# Mutating a minibinder against an Actinophytocola xanthii protein

The target is the Immunity protein 35 domain-containing protein from Actinophytocola xanthii.

Target sequence: MSHYSTDGPVNAVFAALQTSRPEIQIERLTVTHPADSDDLWFISVPDRPEDVQLECYPHGQPPFLVEGDGTHQVLTTSDANEAAETVLAWLASGT

Starting binder: SEEELKRIIREIIEERFKGATGQRIRAFLIRLARRARTGRNLRLIELQVEALKEFVRRLLSEDMSEASKEYLEELLDEIEEELRRVKREQQ

The predicted pose of the binder on its target:
Amino acid sequence: MSHYSTDGPVNAVFAALQTSRPEIQIERLTVTHPADSDDLWFISVPDRPEDVQLECYPHGQPPFLVEGDGTHQVLTTSDANEAAETVLAWLASGT
Amino acid sequence: SEEELKRIIREIIEERFKGATGQRIRAFLIRLARRARTGRNLRLIELQVEALKEFVRRLLSEDMSEASKEYLEELLDEIEEELRRVKREQQ
């Protein structure tokens, strides 16, 4: 099982991303403070510096928060497909 | 002008992180640090990190629990270290 995996609906986001862009890299946040949680991932493609951030509620539950580097790239959605499409769109616009 | 750009960036940071958890702010700092390592857009990144520093300092001026204060002080230290790193990269 992948080390970025968790349980719950957020796995549908990861599956959609990997189906669409198999080269995608998913890195789970390393928690360094007891108040933080590891329900947060950084998503990127190789050789590009821009990450898109994905966050969810405990046990992989929606809503999902998608955050890119652009001024208005913040989305909250309960739809895993919308979250995945948004991640892909914001990875493509990062130049 | 540079002063107008600084004001715009401060406003964007304030609106983006109003009500946000410290974790969301730290995750943003991590992404800025990763972009800074490319050497590109260092001046813009510097302005973003400075705005983030100002924002966290304003939060620290509010009443809060000791645990929240300690968290934000650690975050502020991380932000200040990243700011020094970005400034060094511009030399």

All structures and binding outcomes here are computed, and none has been measured.

## Arg24Gln + Phe28Leu

The binder's Arg24 forms a salt bridge with target Glu67, while Phe28 grazes target Gln53. What happens with Arg24Gln + Phe28Leu?

Predicted binding is reduced. Gln24 only brushes the target's Glu55 and Leu65, Leu28 stays marginal, and binder Arg16 loses its backbone hydrogen bonds. The missing charge pair is a likely cost.

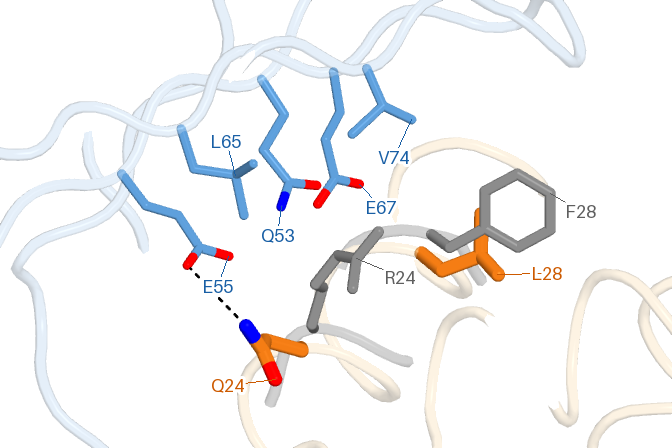
Arg24Gln + Phe28Leu near target Gln53, Glu55 and Glu67, with old side chains gray, new ones orange and target residues blue. Here and below, any dashes link polar atoms that lie close in one sampled model; the discussion ignores those that don't recur across predictions.

## Arg24Tyr + Arg31Gly

Binder Arg31 packs against the target's Phe42, Asp51 and Gln53, hydrogen-bonds to Gln53 and pairs with Asp69. How does Arg24Tyr + Arg31Gly fare?

It underperforms badly in silico, with no reliable placement on the target. Losing two cations probably matters on this acidic surface, and glycine may also loosen the binder's second helix.

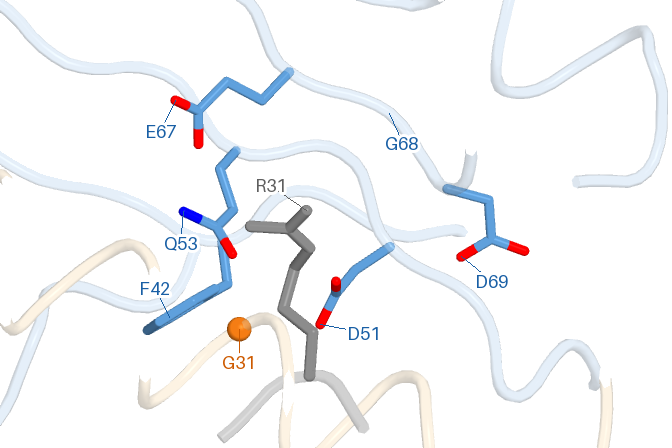
Arg31Gly near target Phe42, Asp51, Gln53 and Asp69.

## Gln23Lys

Gln23, on that helix, lies against the target's Leu29, Asp36 and Leu40 and hydrogen-bonds to its Ser37 backbone. What does Gln23Lys do?

The candidate is predicted to bind more weakly. Lys23 bonds to Ser37 and forms a salt bridge with target Glu55, but gives up the old packing, which may outweigh the gain. The starting binder remains the best design so far.

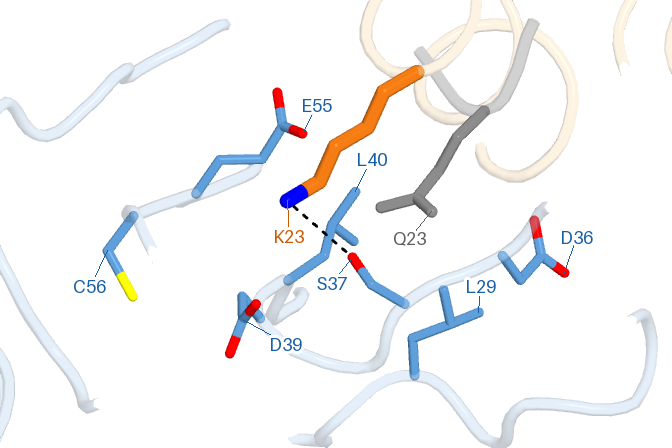
Gln23Lys among target Leu29, Ser37, Leu40 and Glu55.

## Arg26Leu + Phe28Trp + Arg31Gln

Binder Arg26 pairs with target Asp36. What follows from Arg26Leu + Phe28Trp + Arg31Gln, which also alters the peripheral Phe28 and the well-connected Arg31?

Predicted binding is sharply reduced, and the complex is uncertain. Neither leucine nor glutamine can form a salt bridge, a plausible cause, though the tryptophan's bulk may contribute.

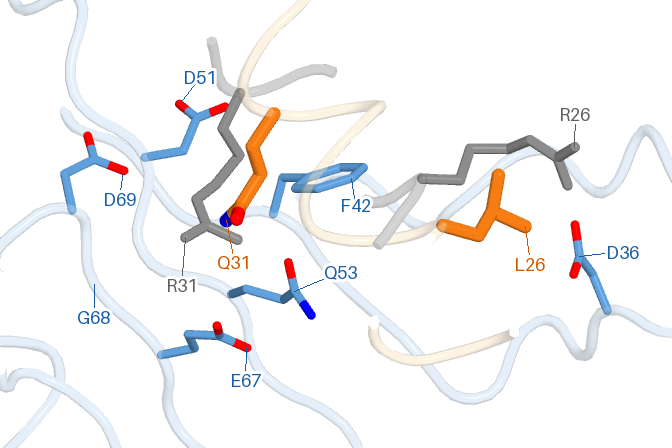
Arg31Gln and Arg26Leu laid onto the earlier pose, near target Asp36, Gln53 and Asp69.

## Gln23Glu + Arg35Ser + Tyr71His

Binder Arg35 pairs with target Asp69. Tyr71, on the fourth helix, rests on the target's His33 and Asp36, hydrogen-bonding to the latter. Where does Gln23Glu + Arg35Ser + Tyr71His lead?

Binding is predicted to be far weaker, with no dependable pose. An acid introduced beside Asp36 and a cation removed beside Asp69 probably both spoil the charge match.

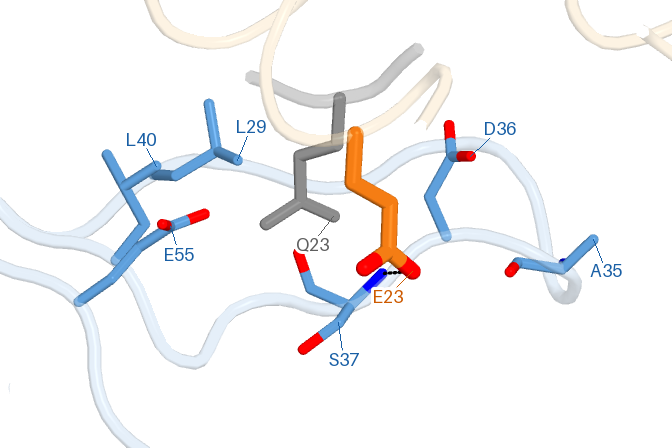
Gln23Glu near target Asp36, Ser37 and Glu55.

## Ile30Val + Arg40Ala

The binder's Ile30 packs against target Phe42, and its loop residue Arg40 skims target Pro49. What comes of trimming both with Ile30Val + Arg40Ala?

This candidate underperforms in silico and has no clear docking position. Valine, one carbon smaller, may cover the aromatic ring less well, but the two mutations cannot be separated.

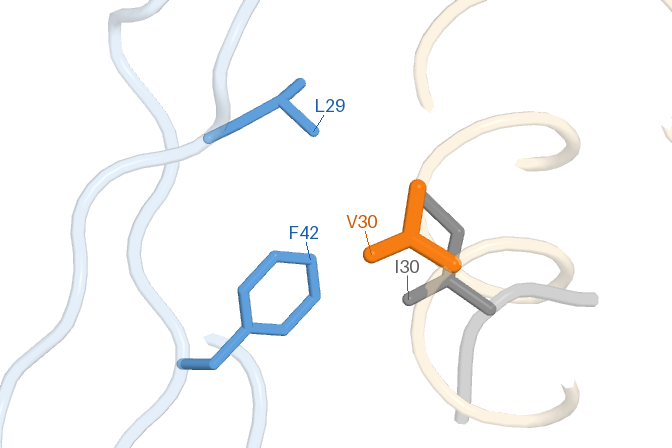
Ile30Val beside target Leu29 and Phe42.

## Arg16His + Arg24Lys + Arg31Lys

From the first helix, binder Arg16 pairs with target Glu67, touches Val74 and hydrogen-bonds to the backbone of Gly68 and Gly70. How does Arg16His + Arg24Lys + Arg31Lys compare?

Predicted binding falls steeply, leaving the pose unresolved. Histidine is short and mostly neutral, and lysine keeps the charge without arginine's broad fan of hydrogen-bond donors. Either shortfall could matter.

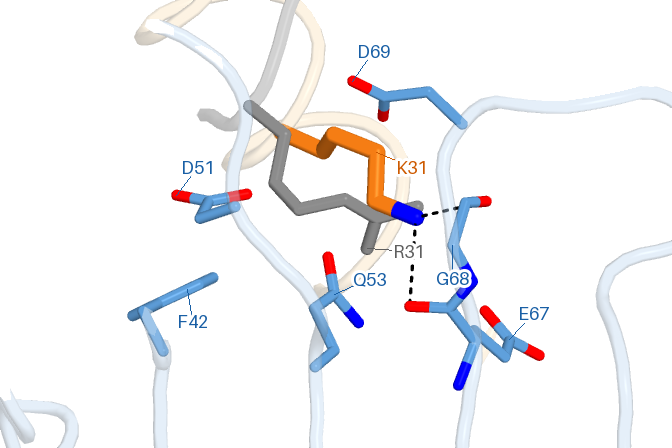
Arg31Lys near target Phe42, Gln53 and Asp69.

## Arg31Lys + Arg34Lys + Tyr71Met

Binder Arg34 bridges the target's Glu27 and Asp51. What is the effect of Arg31Lys + Arg34Lys + Tyr71Met?

Weaker binding is predicted, without a trustworthy complex. Charge is conserved, so the loss may lie in Arg31's particular shape or Tyr71's ring and hydroxyl.

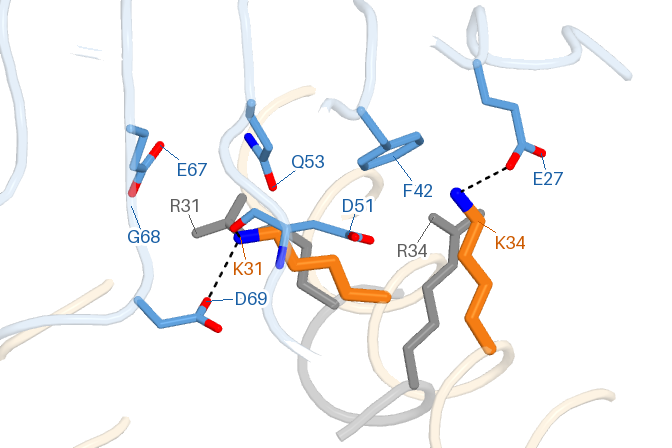
Arg31Lys and Arg34Lys near target Glu27, Asp51 and Asp69.

## Arg26Gly + Arg34Lys + Arg35Ile

These three binder arginines all form salt bridges along the second helix. What does Arg26Gly + Arg34Lys + Arg35Ile bring?

Predicted binding is greatly reduced, and no convincing arrangement emerges. Glycine and isoleucine cannot pair with the target's Asp36 and Asp69, which seems likelier to matter than the lysine swap.

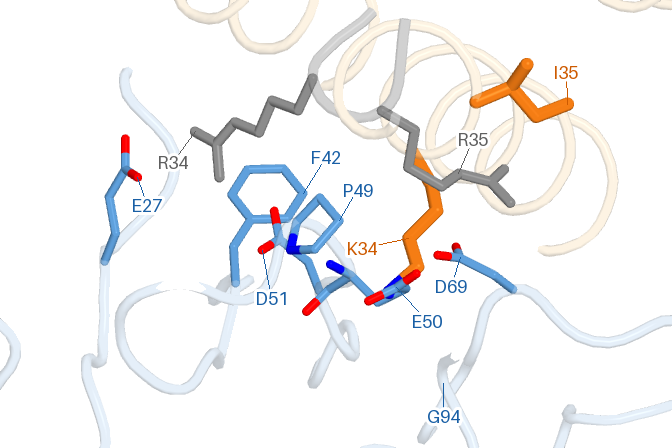
Arg34Lys and Arg35Ile laid onto the earlier pose, near target Glu27, Asp51 and Asp69.

## Ile12Glu

Ile12, in the binder's first helix, leans on Thr71 in a target loop. How does Ile12Glu compare with the starting design?

It outperforms it in silico and becomes the best design so far. Glu12 only grazes the target's Thr71 and His72. Binder Ala27 gains contact with target Gln53, while binder Tyr71 lets go of target Asp36. These contacts offer no clear explanation.

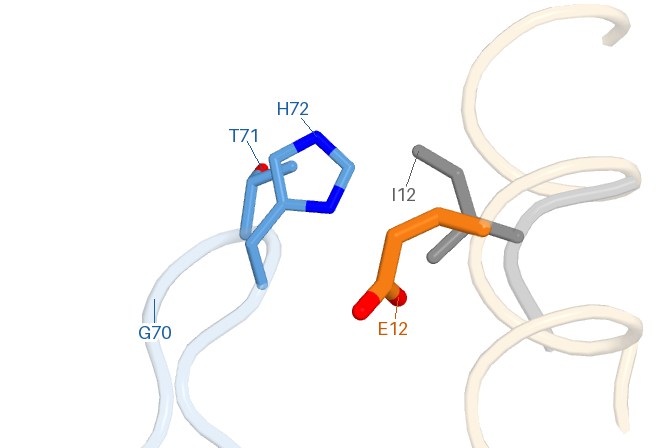
Ile12Glu beside target Gly70, Thr71 and His72.

## Arg34Leu

With Glu12 carried forward, binder Arg34 still spans the target's Glu27 and Asp51. What happens with Arg34Leu alone?

The candidate is predicted to bind much more weakly and has no settled pose. This single mutation isolates the position: a hydrophobic side chain leaves two carboxylates without their partner, suggesting a need for positive charge here.

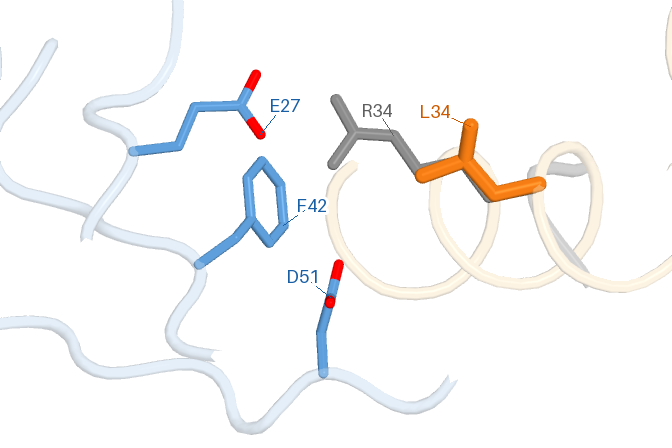
Arg34Leu laid onto the earlier pose, near target Glu27, Phe42 and Asp51.

## Glu12Gln + Phe17Tyr + Arg34Lys

Binder Glu12 sits lightly against the target loop, Phe17 just reaches target Glu67, and Arg34 holds its two acids. What does Glu12Gln + Phe17Tyr + Arg34Lys yield?

Predicted binding is improved, and all three mutations are carried forward. Gln12 hydrogen-bonds to target Thr71, whose backbone now bonds with binder Arg16. Tyr17 packs against Glu67 and hydrogen-bonds to it, and binder Arg31 also pairs with that acid. Lys34 keeps both salt bridges. The richer polar network probably helps, though no single mutation can take the credit.

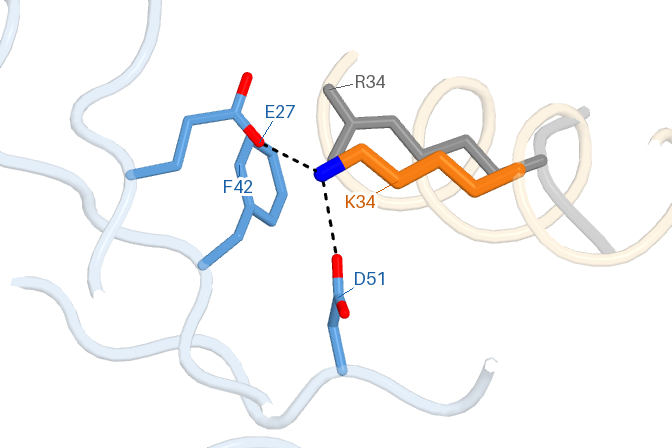
Arg34Lys near target Glu27, Phe42 and Asp51.

## Ala27Lys + Tyr71Leu

Binder Ala27 nestles against the target's Leu40 and Phe42, while Tyr71 now contacts its His33, Ala35 and Asp36. How does Ala27Lys + Tyr71Leu fare?

It underperforms heavily in silico, with no credible docking. Lysine probably crowds a snug hydrophobic spot, and leucine lacks the hydroxyl that bonded to Asp36.

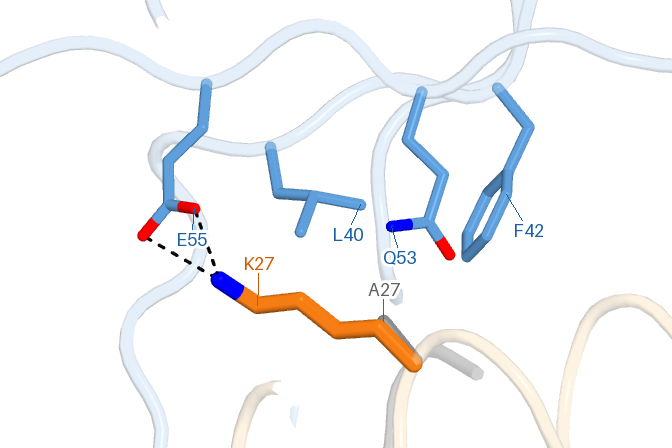
Ala27Lys near target Leu40, Phe42 and Gln53.

## Gln12Glu + Gln23Lys

The binder's Gln12 hydrogen-bonds to target Thr71, and Gln23 to target Ser37. What does Gln12Glu + Gln23Lys do in this setting?

Predicted binding is reduced. Lys23 keeps the packing on the target's Leu29, Asp36 and Leu40 and adds a salt bridge to Glu55, but loses the Ser37 backbone bond. Glu12 and binder Arg16 both lack their hydrogen bonds to Thr71. These losses may outweigh the new charge pair.

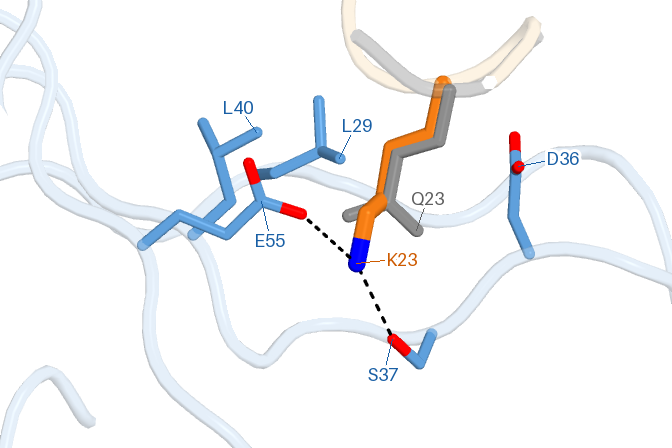
Gln23Lys near target Asp36, Ser37 and Glu55.

## Arg26His + Ala27Ser + Arg35Lys

Binder Arg26 and Arg35 pair with the target's Asp36 and Asp69, and Ala27 meets its hydrophobic patch. What results from Arg26His + Ala27Ser + Arg35Lys?

Far weaker binding is predicted, and the placement is uncertain. Histidine is unlikely to sustain the salt bridge, and serine, though small, brings a hydroxyl to nonpolar neighbors.

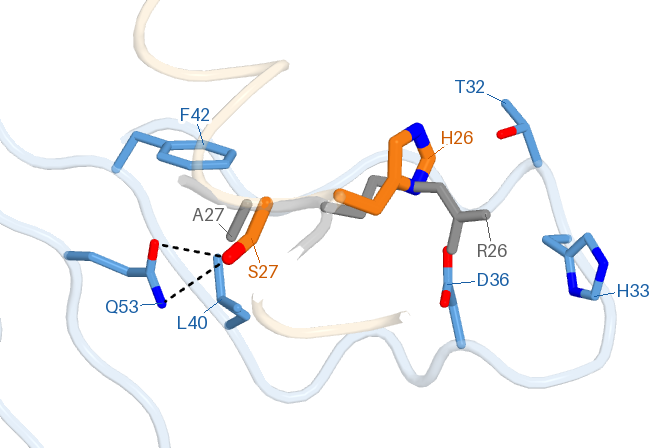
Ala27Ser and Arg26His near target Asp36, Leu40 and Phe42.

## Gln23Tyr

Binder Gln23 combines hydrogen bonds to target Ser37 with packing on Leu29, Asp36 and Leu40. What difference does Gln23Tyr make?

The candidate underperforms in silico. Tyr23 packs against the target's Asp36, Ser37, Leu40 and Glu55 and hydrogen-bonds to Glu55, which binder Arg24 also reaches. Yet the Leu29 contact and Ser37 hydrogen bonds disappear, suggesting that a rigid ring fits less well than a flexible chain.

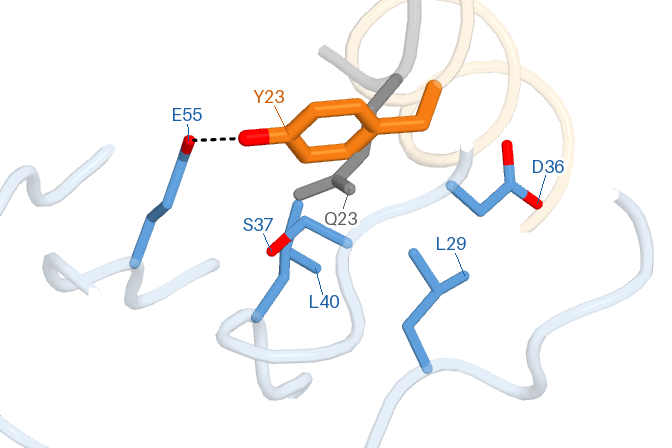
Gln23Tyr among target Leu29, Ser37, Leu40 and Glu55.

## Gln23His + Ala27Asp + Glu78Asp

The binder's Gln23 and Ala27 both touch target Leu40, whereas Glu78 makes no lasting contact. Where does Gln23His + Ala27Asp + Glu78Asp leave the design?

Predicted binding drops sharply, with no reliable complex. Aspartate is a likely culprit at position 27, where it would press a charge against the target's Leu40 and Phe42.

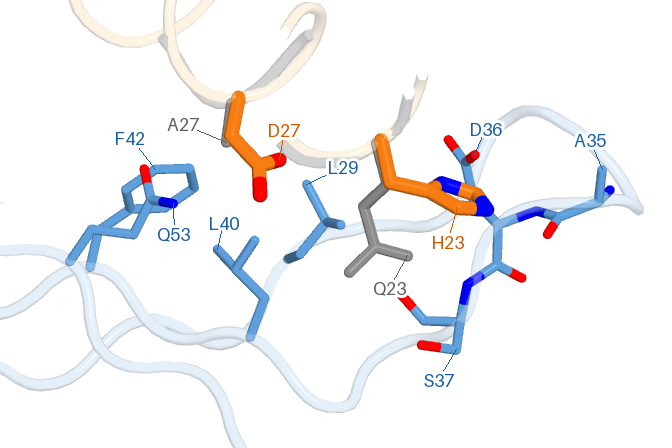
Gln23His and Ala27Asp laid onto the earlier pose, near target Ser37, Leu40 and Phe42.

## Arg26Tyr + Ala27His

Binder Arg26 pairs with target Asp36, and neighboring Ala27 lies against target Leu40 and Phe42. What about two rings, Arg26Tyr + Ala27His?

This candidate is predicted to bind far more weakly, and its position stays undefined. Tyrosine removes a charge, while histidine probably needs more room than alanine's site offers.

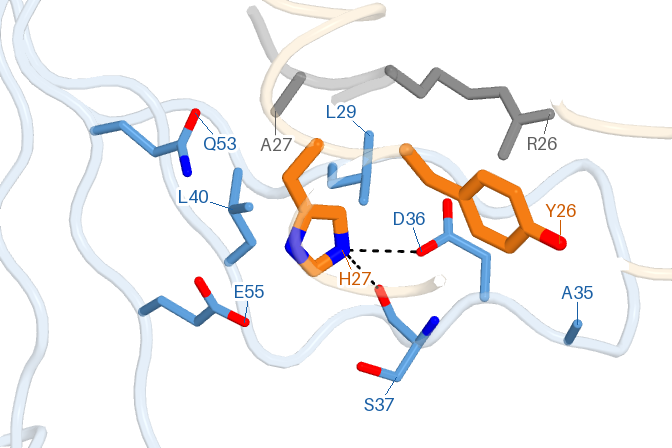
Ala27His and Arg26Tyr near target Asp36, Leu40 and Gln53.

## Gln23Lys + Met64Ile

Binder Gln23 bonds to target Ser37, while Met64 lies in a binder loop with no steady target contact. How does Gln23Lys + Met64Ile fare with Gln12 in place?

It is predicted to bind more tightly, and both mutations are kept. Lys23 retains glutamine's packing and its hydrogen bonds to Ser37, including the backbone one, while adding the salt bridge to target Glu55. Neither earlier Lys23 candidate managed all of this, which may explain the difference. Ile64 stays off the interface, but an indirect contribution cannot be excluded.

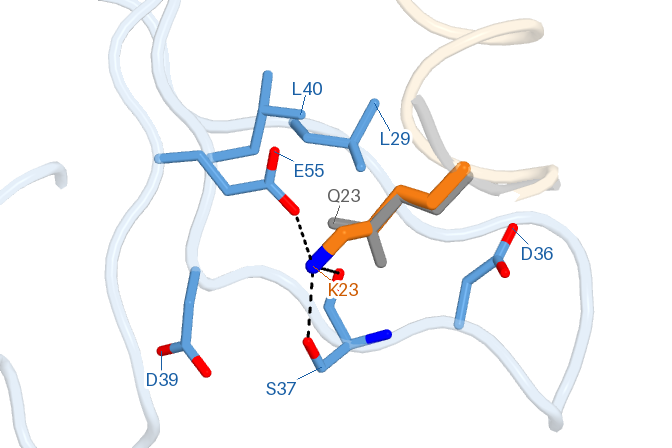
Gln23Lys among target Leu29, Asp36, Ser37, Leu40 and Glu55.

## What this target wants from a binder

The best design overall carries Ile12Gln + Phe17Tyr + Gln23Lys + Arg34Lys + Met64Ile. It far outperforms the starting binder in silico, with a confidently modelled interface.

Final binder: SEEELKRIIREQIEERYKGATGKRIRAFLIRLAKRARTGRNLRLIELQVEALKEFVRRLLSEDISEASKEYLEELLDEIEEELRRVKREQQ

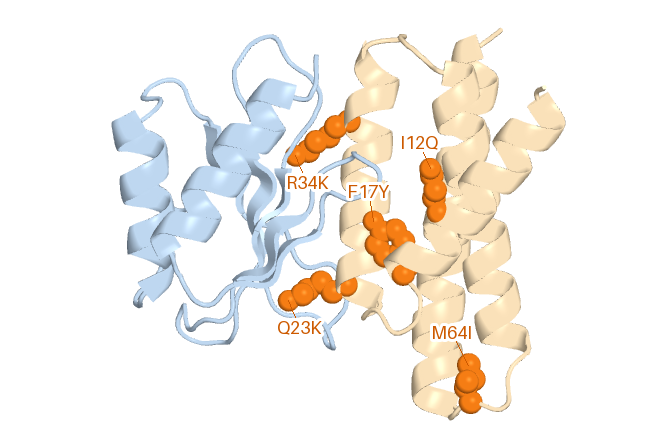
The final complex, with the target pale blue, the binder pale orange and side chains that differ from the start as orange spheres.

The predictions favor a positively charged helical face, although most positions were changed only in combinations. Binder Arg16, Arg24 and Arg31 converge on target Glu67, joined by Tyr17's hydroxyl. Arg31 and Arg35 pair with target Asp69, and Arg26 with target Asp36. Position 34 appears to need a cation for the target's Glu27 and Asp51, and either arginine or lysine serves.

Amid these charges, the models favor a small, nonpolar Ala27 against the target's Leu40 and Phe42, with Ile30 also covering that ring. Binder Tyr71 adds packing and a hydrogen bond along the target loop from His33 to Asp36, and Thr38 rests on target Pro49.

Position 12 does well with a polar side chain. Position 23 suits a flexible hydrogen-bond donor, with lysine favored only in the design where it reaches target Glu55 while keeping glutamine's contacts.

The predictions argue against removing the interface cations, putting a ring or an acid at position 23, placing bulk or polarity at position 27, and giving up established contacts to gain one salt bridge.